The site on this DUF4188 domain-containing protein posed a mixed chemical problem. A binder had to cover the nonpolar side chains of a helix and a neighboring strand, satisfy exposed backbone groups, and accommodate the charged residues around the rim.

Target sequence: MSYSIYQVELPENPEAIAFVNGFLARDRAGLIWMWKNLLWIKNTTATADGCVQLKAGICAANEVLMVSYWRSPQSLQAFFKGKFHRQMMQFVAKHPESLCLYNETYQPTASGKYSHEPQGMATIYG

Starting minibinder, 65 residues: MTHADAQREFLRRLRAAIDAGDPDGVRRSIDGFLDDLERIPDDEPEAFVEFTPEEGAAILEALSQ

Here is the predicted structure of the unmutated complex.
């Protein structure tokens, strides 16, 4: 049996970041918007310049969580300033009671080890 | 029809489409769910059904086809 332990060495000043965001629908309007737009949101994020991988999960009928990995904070910021993000925020601005968003960014602090082919951040540095 | 009934029916149709390997069936299940949601009376109480991780992953994979 062969054991594959993949280890990713972090550069001294890594620029890559992970972006965690979630949608929590609180009523029917939010639920309709979320499911109507889910494919568009996923595909636009996954193909954005600087996004190297997107992982998504659906936790409930009304909750989606996404983690995306970006080459740099500048690439993520450019995504936030783009047309897609502005269009998405129109619904949230008009119906803040219907859809909660949460957004968090994370920087790597250590190299990763994987018992499988590297994922996420490692697709940049591995 | 209640909100929970619509969500459970959606999950049922979705699981059937996934088991059949039918990505168009997955998309039709989502469209049907959206139609059902619009038909629920406005005074019906809100409810939300949890999905298993396997169900969530399968939906997203099917939508990527």
């Amino acid at each position: 049996m062969s054991y594959s332990i993949y280890q990713v060495e972090l550069p001294e000043n890594p620029e890559a970041i992970a972006f965690v965001n979630g949608f929590l629908a609180r009523d029917r309007a939010g639920l309709i918007w979320m499911w109507k737009n889910l494919l568009w949101i996923k595909n636009t994020t996954a193909t954005a310049d600087g996004c190297v991988q997107l992982k998504a999960g659906i936790c409930a009928a009304n909750e989606v969580l996404m983690v995306s990995y970006w080459r740099s904070p500048q690439s993520l910021q450019a995504f936030f300033k783009g047309k897609f993000h502005r269009q998405m925020m129109q619904f949230v601005a008009k119906h803040p009671e219907s859809l909660c968003l949460y957004n968090e960014t994370y920087q790597p602090t250590a190299s990763g080890k994987y018992s499988h082919e590297p994922q996420g951040m490692a697709t940049i540095y591995g | 029809m209640t909100h929970a009934d619509a969500q459970r029916e959606f999950l049922r149709r979705l699981r059937a489409a996934i088991d059949a390997g039918d990505p168009d069936g997955v998309r039709r299940s989502i469209d049907g769910f959206l139609d059902d949601l619009e038909r629920i009376p406005d005074d019906e109480p809100e409810a939300f059904v949890e999905f298993t991780p396997e169900e969530g992953a399968a939906i997203l994979e099917a939508l990527s086809q």

Every structure and binding effect described here was predicted by computation, not measured. Each trial altered the parent, meaning the best design up to that point.

Trial 1 paired E46K with F51W in the binder's long loop. Glu46 lay against target Asp27 and hydrogen-bonded to the Arg28 backbone, while Phe51 covered target Ile58, Ala60 and Ala61 and paired its backbone with Cys59. The variant came out behind in the prediction and was dropped. It could not be placed reliably, so the charge reversal and the bulkier ring both remained suspects.

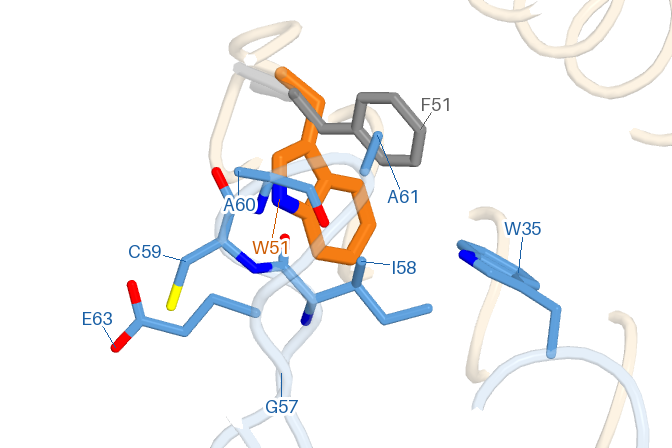
F51W is overlaid on the parent's pose near target Ile58, Cys59, Ala60 and Ala61, with the old side chain gray, the new one orange and the target's residues blue. These views use one predicted model apiece and draw its polar contacts as dashes; the description keeps to bonds found in a majority of the models.

Trial 2 changed the same loop residues with E46V and F51L, and added G56S in helix 3, where glycine only grazed target Ile58. This combination was predicted to strengthen binding and became the parent. Val46 rested on target Arg26 and Asp27, Leu51 preserved the phenylalanine's contacts, and Ser56 sat against Ile58 and hydrogen-bonded to its backbone. That bond was a plausible contributor, although no substitution was tested alone.

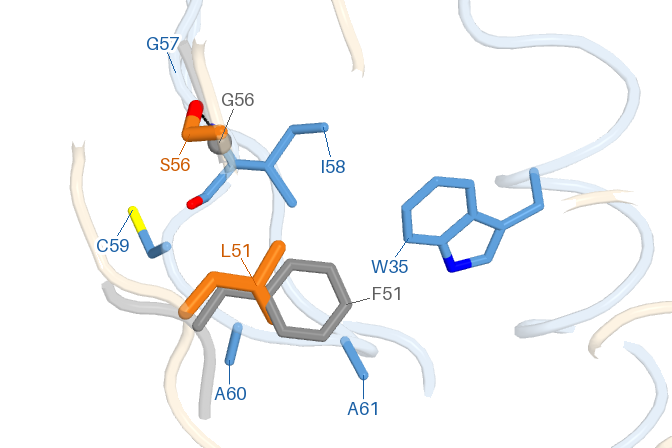
F51L and G56S are shown beside target Ile58, Cys59, Ala60 and Ala61.

In trial 3, F33K replaced a helix 2 ring that leaned on target Trp35, and I59R replaced a helix 3 side chain touching Trp35 and Ile58. The pair was computed to be strongly unfavorable and was discarded. No dependable pose emerged, probably because burying charges against this nonpolar patch would strip them of water without compensation.

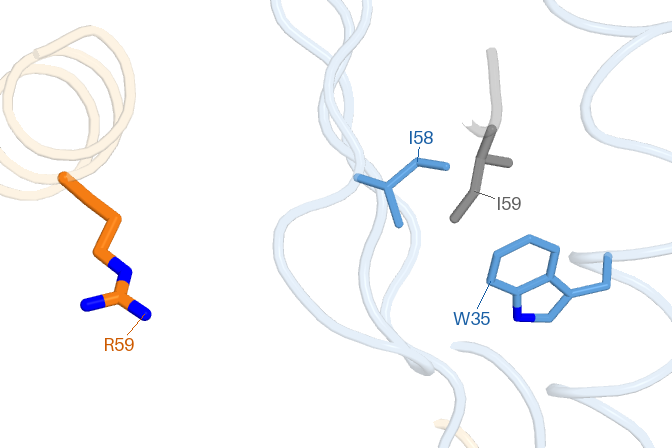
I59R is superimposed on the parent's pose beside target Trp35 and Ile58.

Trial 4 made the single substitution H3A, trimming a helix 1 histidine that lay against target Arg28. It was predicted to boost binding greatly and was carried forward. Ala3 had no persistent contact of its own. Elsewhere, binder Gln7 reached target Leu31, binder Leu37 settled against Arg28, and binder Glu38 traded a backbone hydrogen bond with Arg28 for contact with Ile32. The histidine may have crowded Arg28 and kept the surrounding surfaces from seating well.

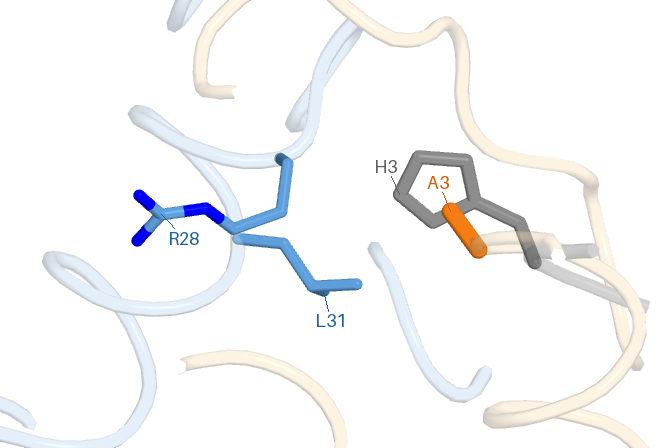
H3A appears with target Arg28 and Leu31.

Trial 5 combined F48L and E50Q in the loop, where Phe48 rested on target Ala60 and Glu50 skimmed Cys59 and Ala60. The variant underperformed in silico, and the parent stood. Leu48 only brushed Ala60 and Asn62, while Gln50 stayed as peripheral as the glutamate. Reduced packing at position 48 seemed the likelier cause.

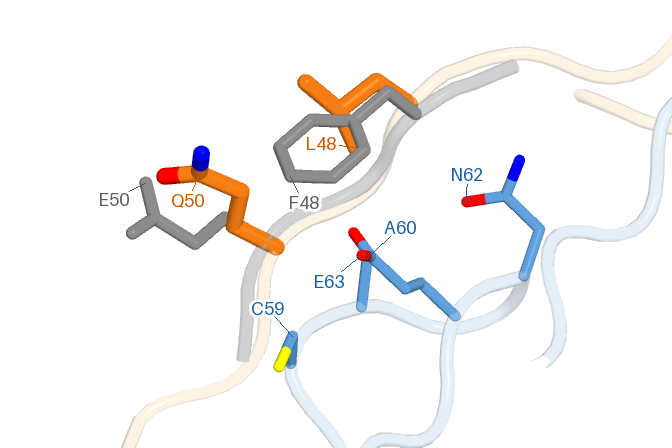
F48L and E50Q are shown near target Cys59, Ala60, Asn62 and Glu63.

Trial 6 tested D42S. This loop aspartate formed a salt bridge with target Arg28, and its backbone hydrogen-bonded to those of Arg28 and Ala29. The substitution was predicted to weaken binding and was not kept. Ser42 scarcely reached Arg28, and binder Leu37 lost its packing there too. The charge pair had probably helped hold the loop where its backbone bonds could form.

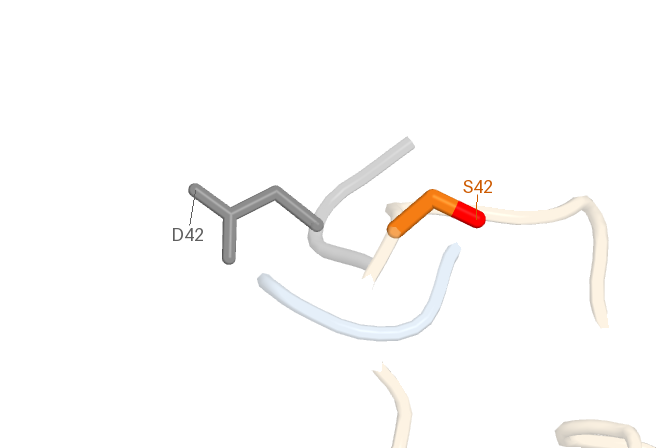
D42S is shown with the old binder laid onto the new pose and no target residue close enough to draw.

Trial 7 introduced L34E in helix 2 and L60M in helix 3, whose leucines contacted target Trp35 and Ile58, respectively. It came out far behind in the prediction and was set aside. With no trustworthy pose the cause was uncertain, but a carboxylate beside the tryptophan looked more disruptive than a methionine replacing leucine.

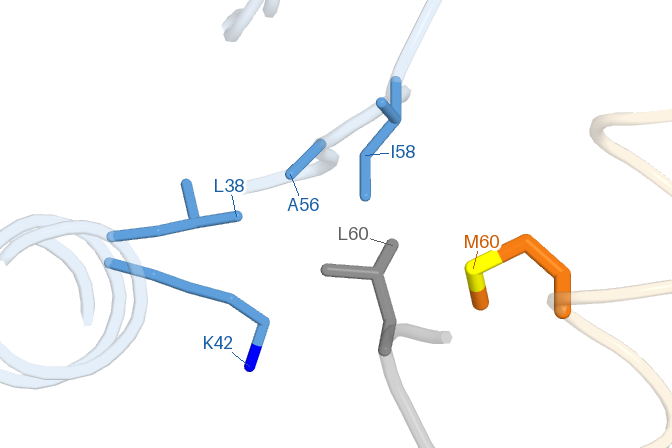
L60M is overlaid on the parent's pose among target Leu38, Lys42, Ala56 and Ile58.

Trial 8 joined V46Q to L60Y. In this parent, Val46 nestled among target Arg26, Asp27, Leu31 and Asn62 and paired its backbone with Arg26, while Leu60 touched Ile58. The substitutions were predicted to diminish binding sharply, and neither was retained. Gln46 kept only Asp27, Tyr60 grazed target Ala56, and the binder shifted, bringing its Leu11 and Leu14 onto the target. Either new polar group might have fitted poorly where a hydrocarbon had been.

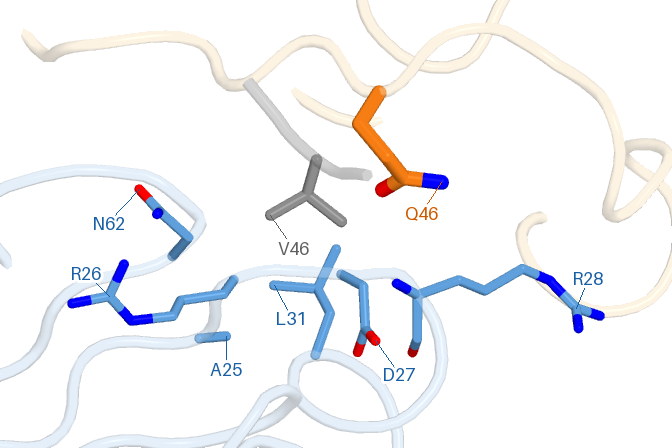
V46Q is shown among target Arg26, Asp27, Leu31 and Asn62.

Trial 9 brought together F10L, V49W and L51V. Phe10 in helix 1 met target Trp35, Val49 paired backbones with Ala61, and Leu51 covered Ile58 and Ala60 while bonding to the Cys59 backbone. The set was computed to be highly unfavorable and was dropped. All the new residues nevertheless kept those contacts. Binder Ile59 lost Trp35, and target Ile32 changed partners from Glu38 to Leu34, but the contacts did not readily explain so large a penalty.

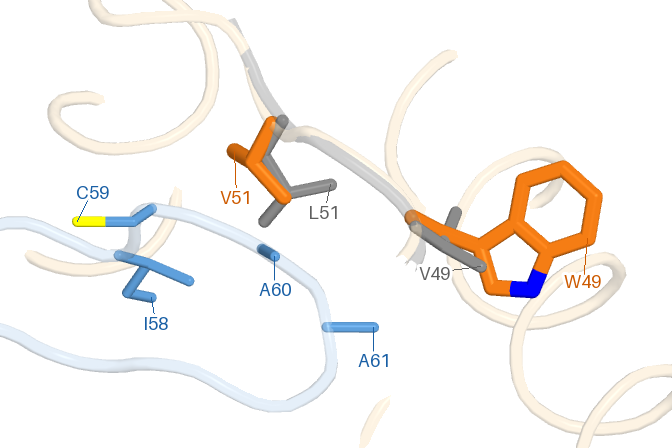
L51V and V49W appear alongside target Ile58, Cys59, Ala60 and Ala61.

Trial 10 comprised V46E, V49I and S56M, altering the valine tucked against target Arg26, the valine paired with Ala61, and the serine bonded to Ile58. The variant underperformed badly in silico and went no further. It had no credible pose. Methionine could not supply the serine's hydroxyl, and glutamate may no longer have suited the close setting of position 46.

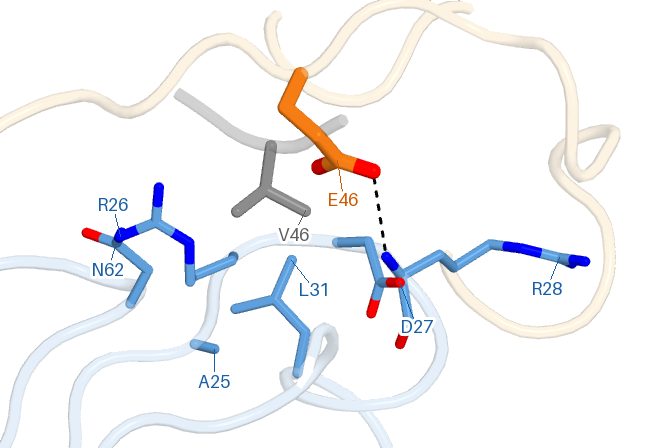
V46E is shown with target Arg26, Asp27, Leu31 and Asn62.

In trial 11, F10H alone exchanged the helix 1 ring lying on target Trp35. Binding was predicted to weaken, so phenylalanine stayed. His10 made only glancing contact with the tryptophan, and a new contact between binder Asp42 and target Ala29 did not make up the difference. The smaller, more polar ring was presumably a poorer cover for the indole.

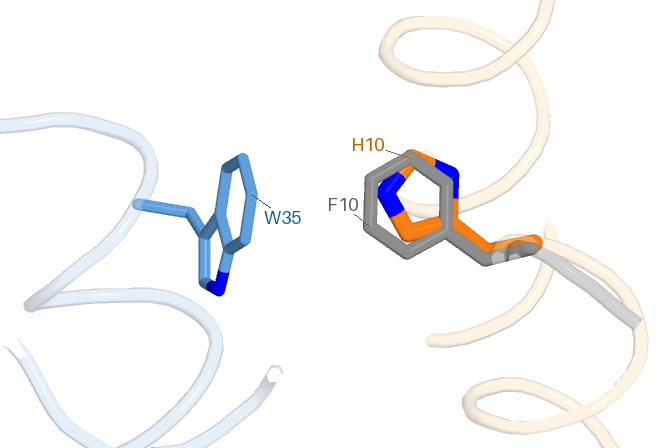
F10H is shown next to target Trp35.

Trial 12 combined A3Y, at a position with no lasting target contact, and S56H, at the serine bonded to the target Ile58 backbone. The pair came out far behind in the prediction and was rejected. Its placement was unresolved. Tyrosine may have restored crowding near target Arg28, or histidine may have been too large to reproduce the serine's bond.

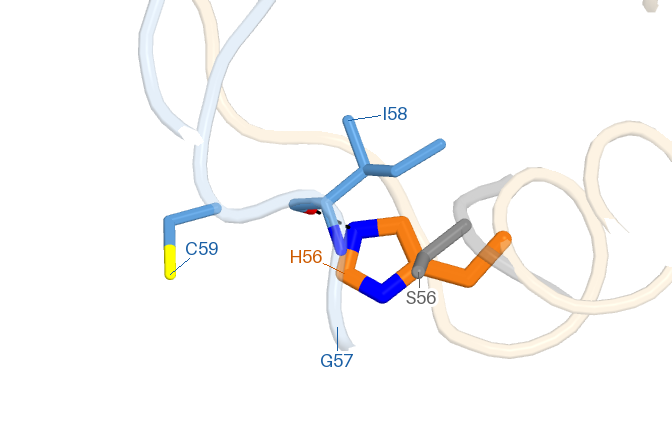
S56H appears beside target Gly57, Ile58 and Cys59.

Trial 13 paired F48R in the loop with L60F in helix 3, where the old residues touched target Ala60 and Ile58, respectively. This variant outperformed the parent in silico and replaced it. Arg48 kept Ala60 and added a salt bridge to target Glu63, while Phe60 spread across target Leu38, Lys42, Ala56, Gly57 and Ile58. Both made chemical sense, one answering a rim charge and the other filling space between helix and strand, but their shares could not be separated.

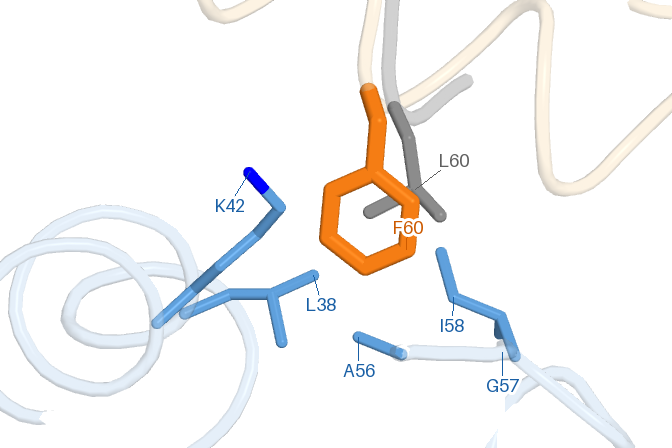
L60F is shown among target Leu38, Lys42, Ala56, Gly57 and Ile58.

Trial 14 tested L34W at a helix 2 leucine that now lay against target Lys36. It was computed to be unfavorable, and leucine was retained. Trp34 reached both Trp35 and Lys36, and binder Leu63 picked up target Leu38, but binder Leu37 and Leu51 lost their packing against Arg28 and Ala61, respectively. The large ring seemed to gain local contact at the expense of the wider fit.

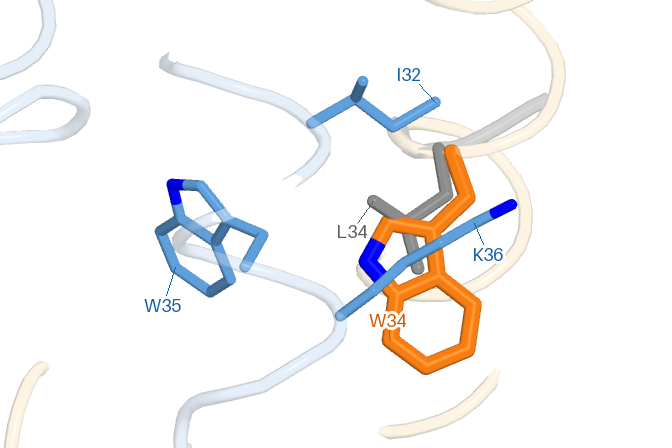
L34W is shown against target Ile32, Trp35 and Lys36.

Trial 15 made S56H and F60L in helix 3, replacing the serine bonded to target Ile58 and the ring lying between the target's helix and strand. Together they were predicted to diminish binding severely, and the parent was kept. His56 touched Gly57 and Ile58 without the hydrogen bond, and Leu60 only skimmed Ile58. Binder Leu51 also lost its backbone bond to Cys59, suggesting that the disturbance had spread along the strand.

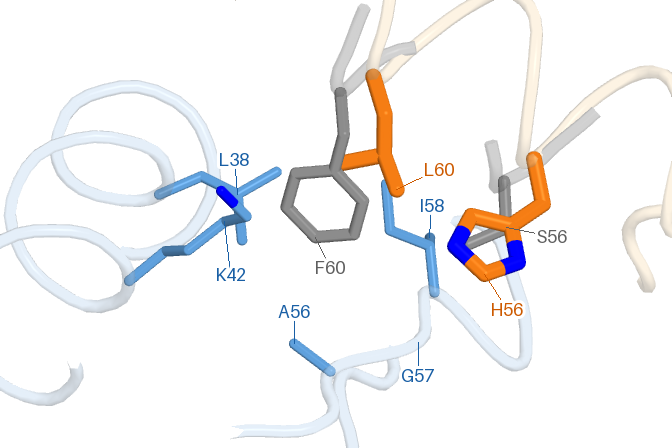
F60L and S56H appear with target Leu38, Lys42, Ala56, Gly57 and Ile58.

In trial 16, D43A removed a loop carboxylate that lightly brushed target Asp27. Predicted binding was essentially unchanged, and the substitution was not adopted. Ala43 was equally marginal, although binder Glu38 left Ile32 for a salt bridge and backbone hydrogen bond with target Arg28. The side chain at position 43 apparently mattered little.

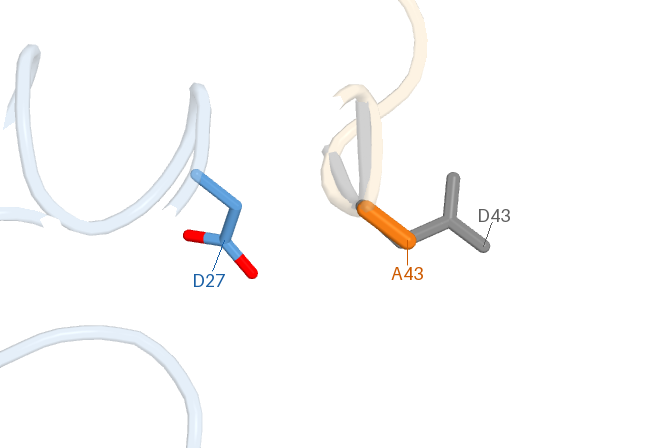
D43A is shown near target Asp27.

Trial 17 examined V46Q alone, at the valine that paired backbones with target Arg26 and fitted among Arg26, Asp27, Leu31 and Asn62. It was predicted to weaken binding greatly and was discarded. Gln46 held no stable contact, and binder Asp42 lost its backbone bond to Arg28. A compact nonpolar side chain here seemed to anchor the surrounding loop, which could also account for much of trial 8.

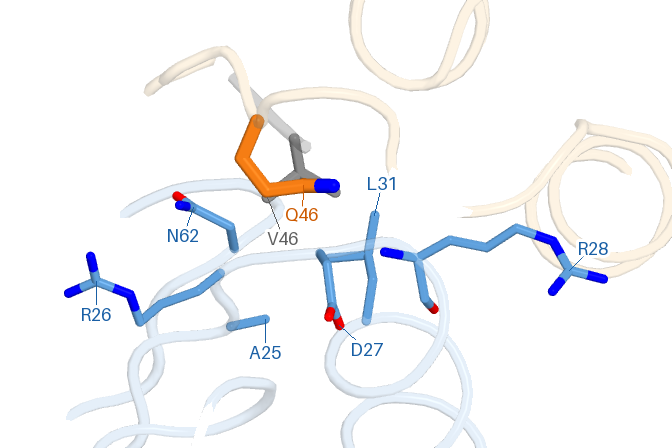
V46Q appears beside target Arg26, Asp27, Arg28, Leu31 and Asn62.

The best design overall came from trial 13 and carried H3A, E46V, F48R, F51L, G56S and L60F. It came out far ahead of the start in the prediction, with a confidently modelled interface.

Final sequence: MTAADAQREFLRRLRAAIDAGDPDGVRRSIDGFLDDLERIPDDEPVARVELTPEESAAIFEALSQ

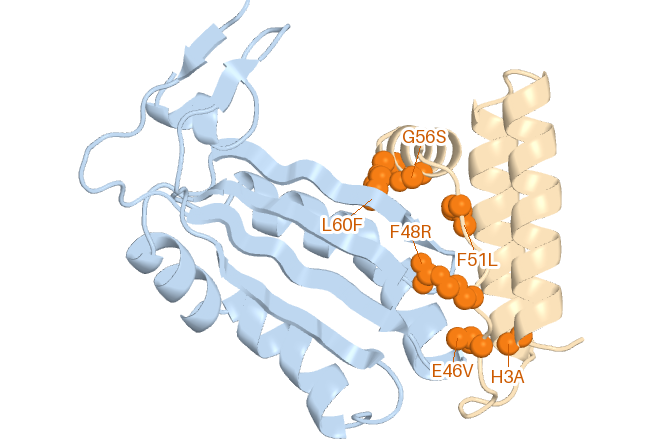
The whole final complex is shown with the target pale blue, the binder pale orange and the side chains that differ from the start as orange spheres.

The predictions favored a binder that covered target Trp35 and Ile58 with nonpolar side chains, here Phe10, Ile30, Phe33, Leu51, Ile59 and Phe60. Along the target strand and adjoining loop, they favored backbone pairing through Val49 and Leu51, a small hydrogen-bonding residue at binder position 56, and arginine at 48 facing target Glu63. The preferences at 48, 51, 56 and 60 rested on combined substitutions. Single substitutions supported a small residue at binder position 3, phenylalanine over histidine at 10, aspartate at 42 to meet target Arg28, and compact valine at 46. The predictions argued against charged or polar groups facing Trp35, extra bulk at binder positions 3, 34 and 56, and long polar side chains at 46.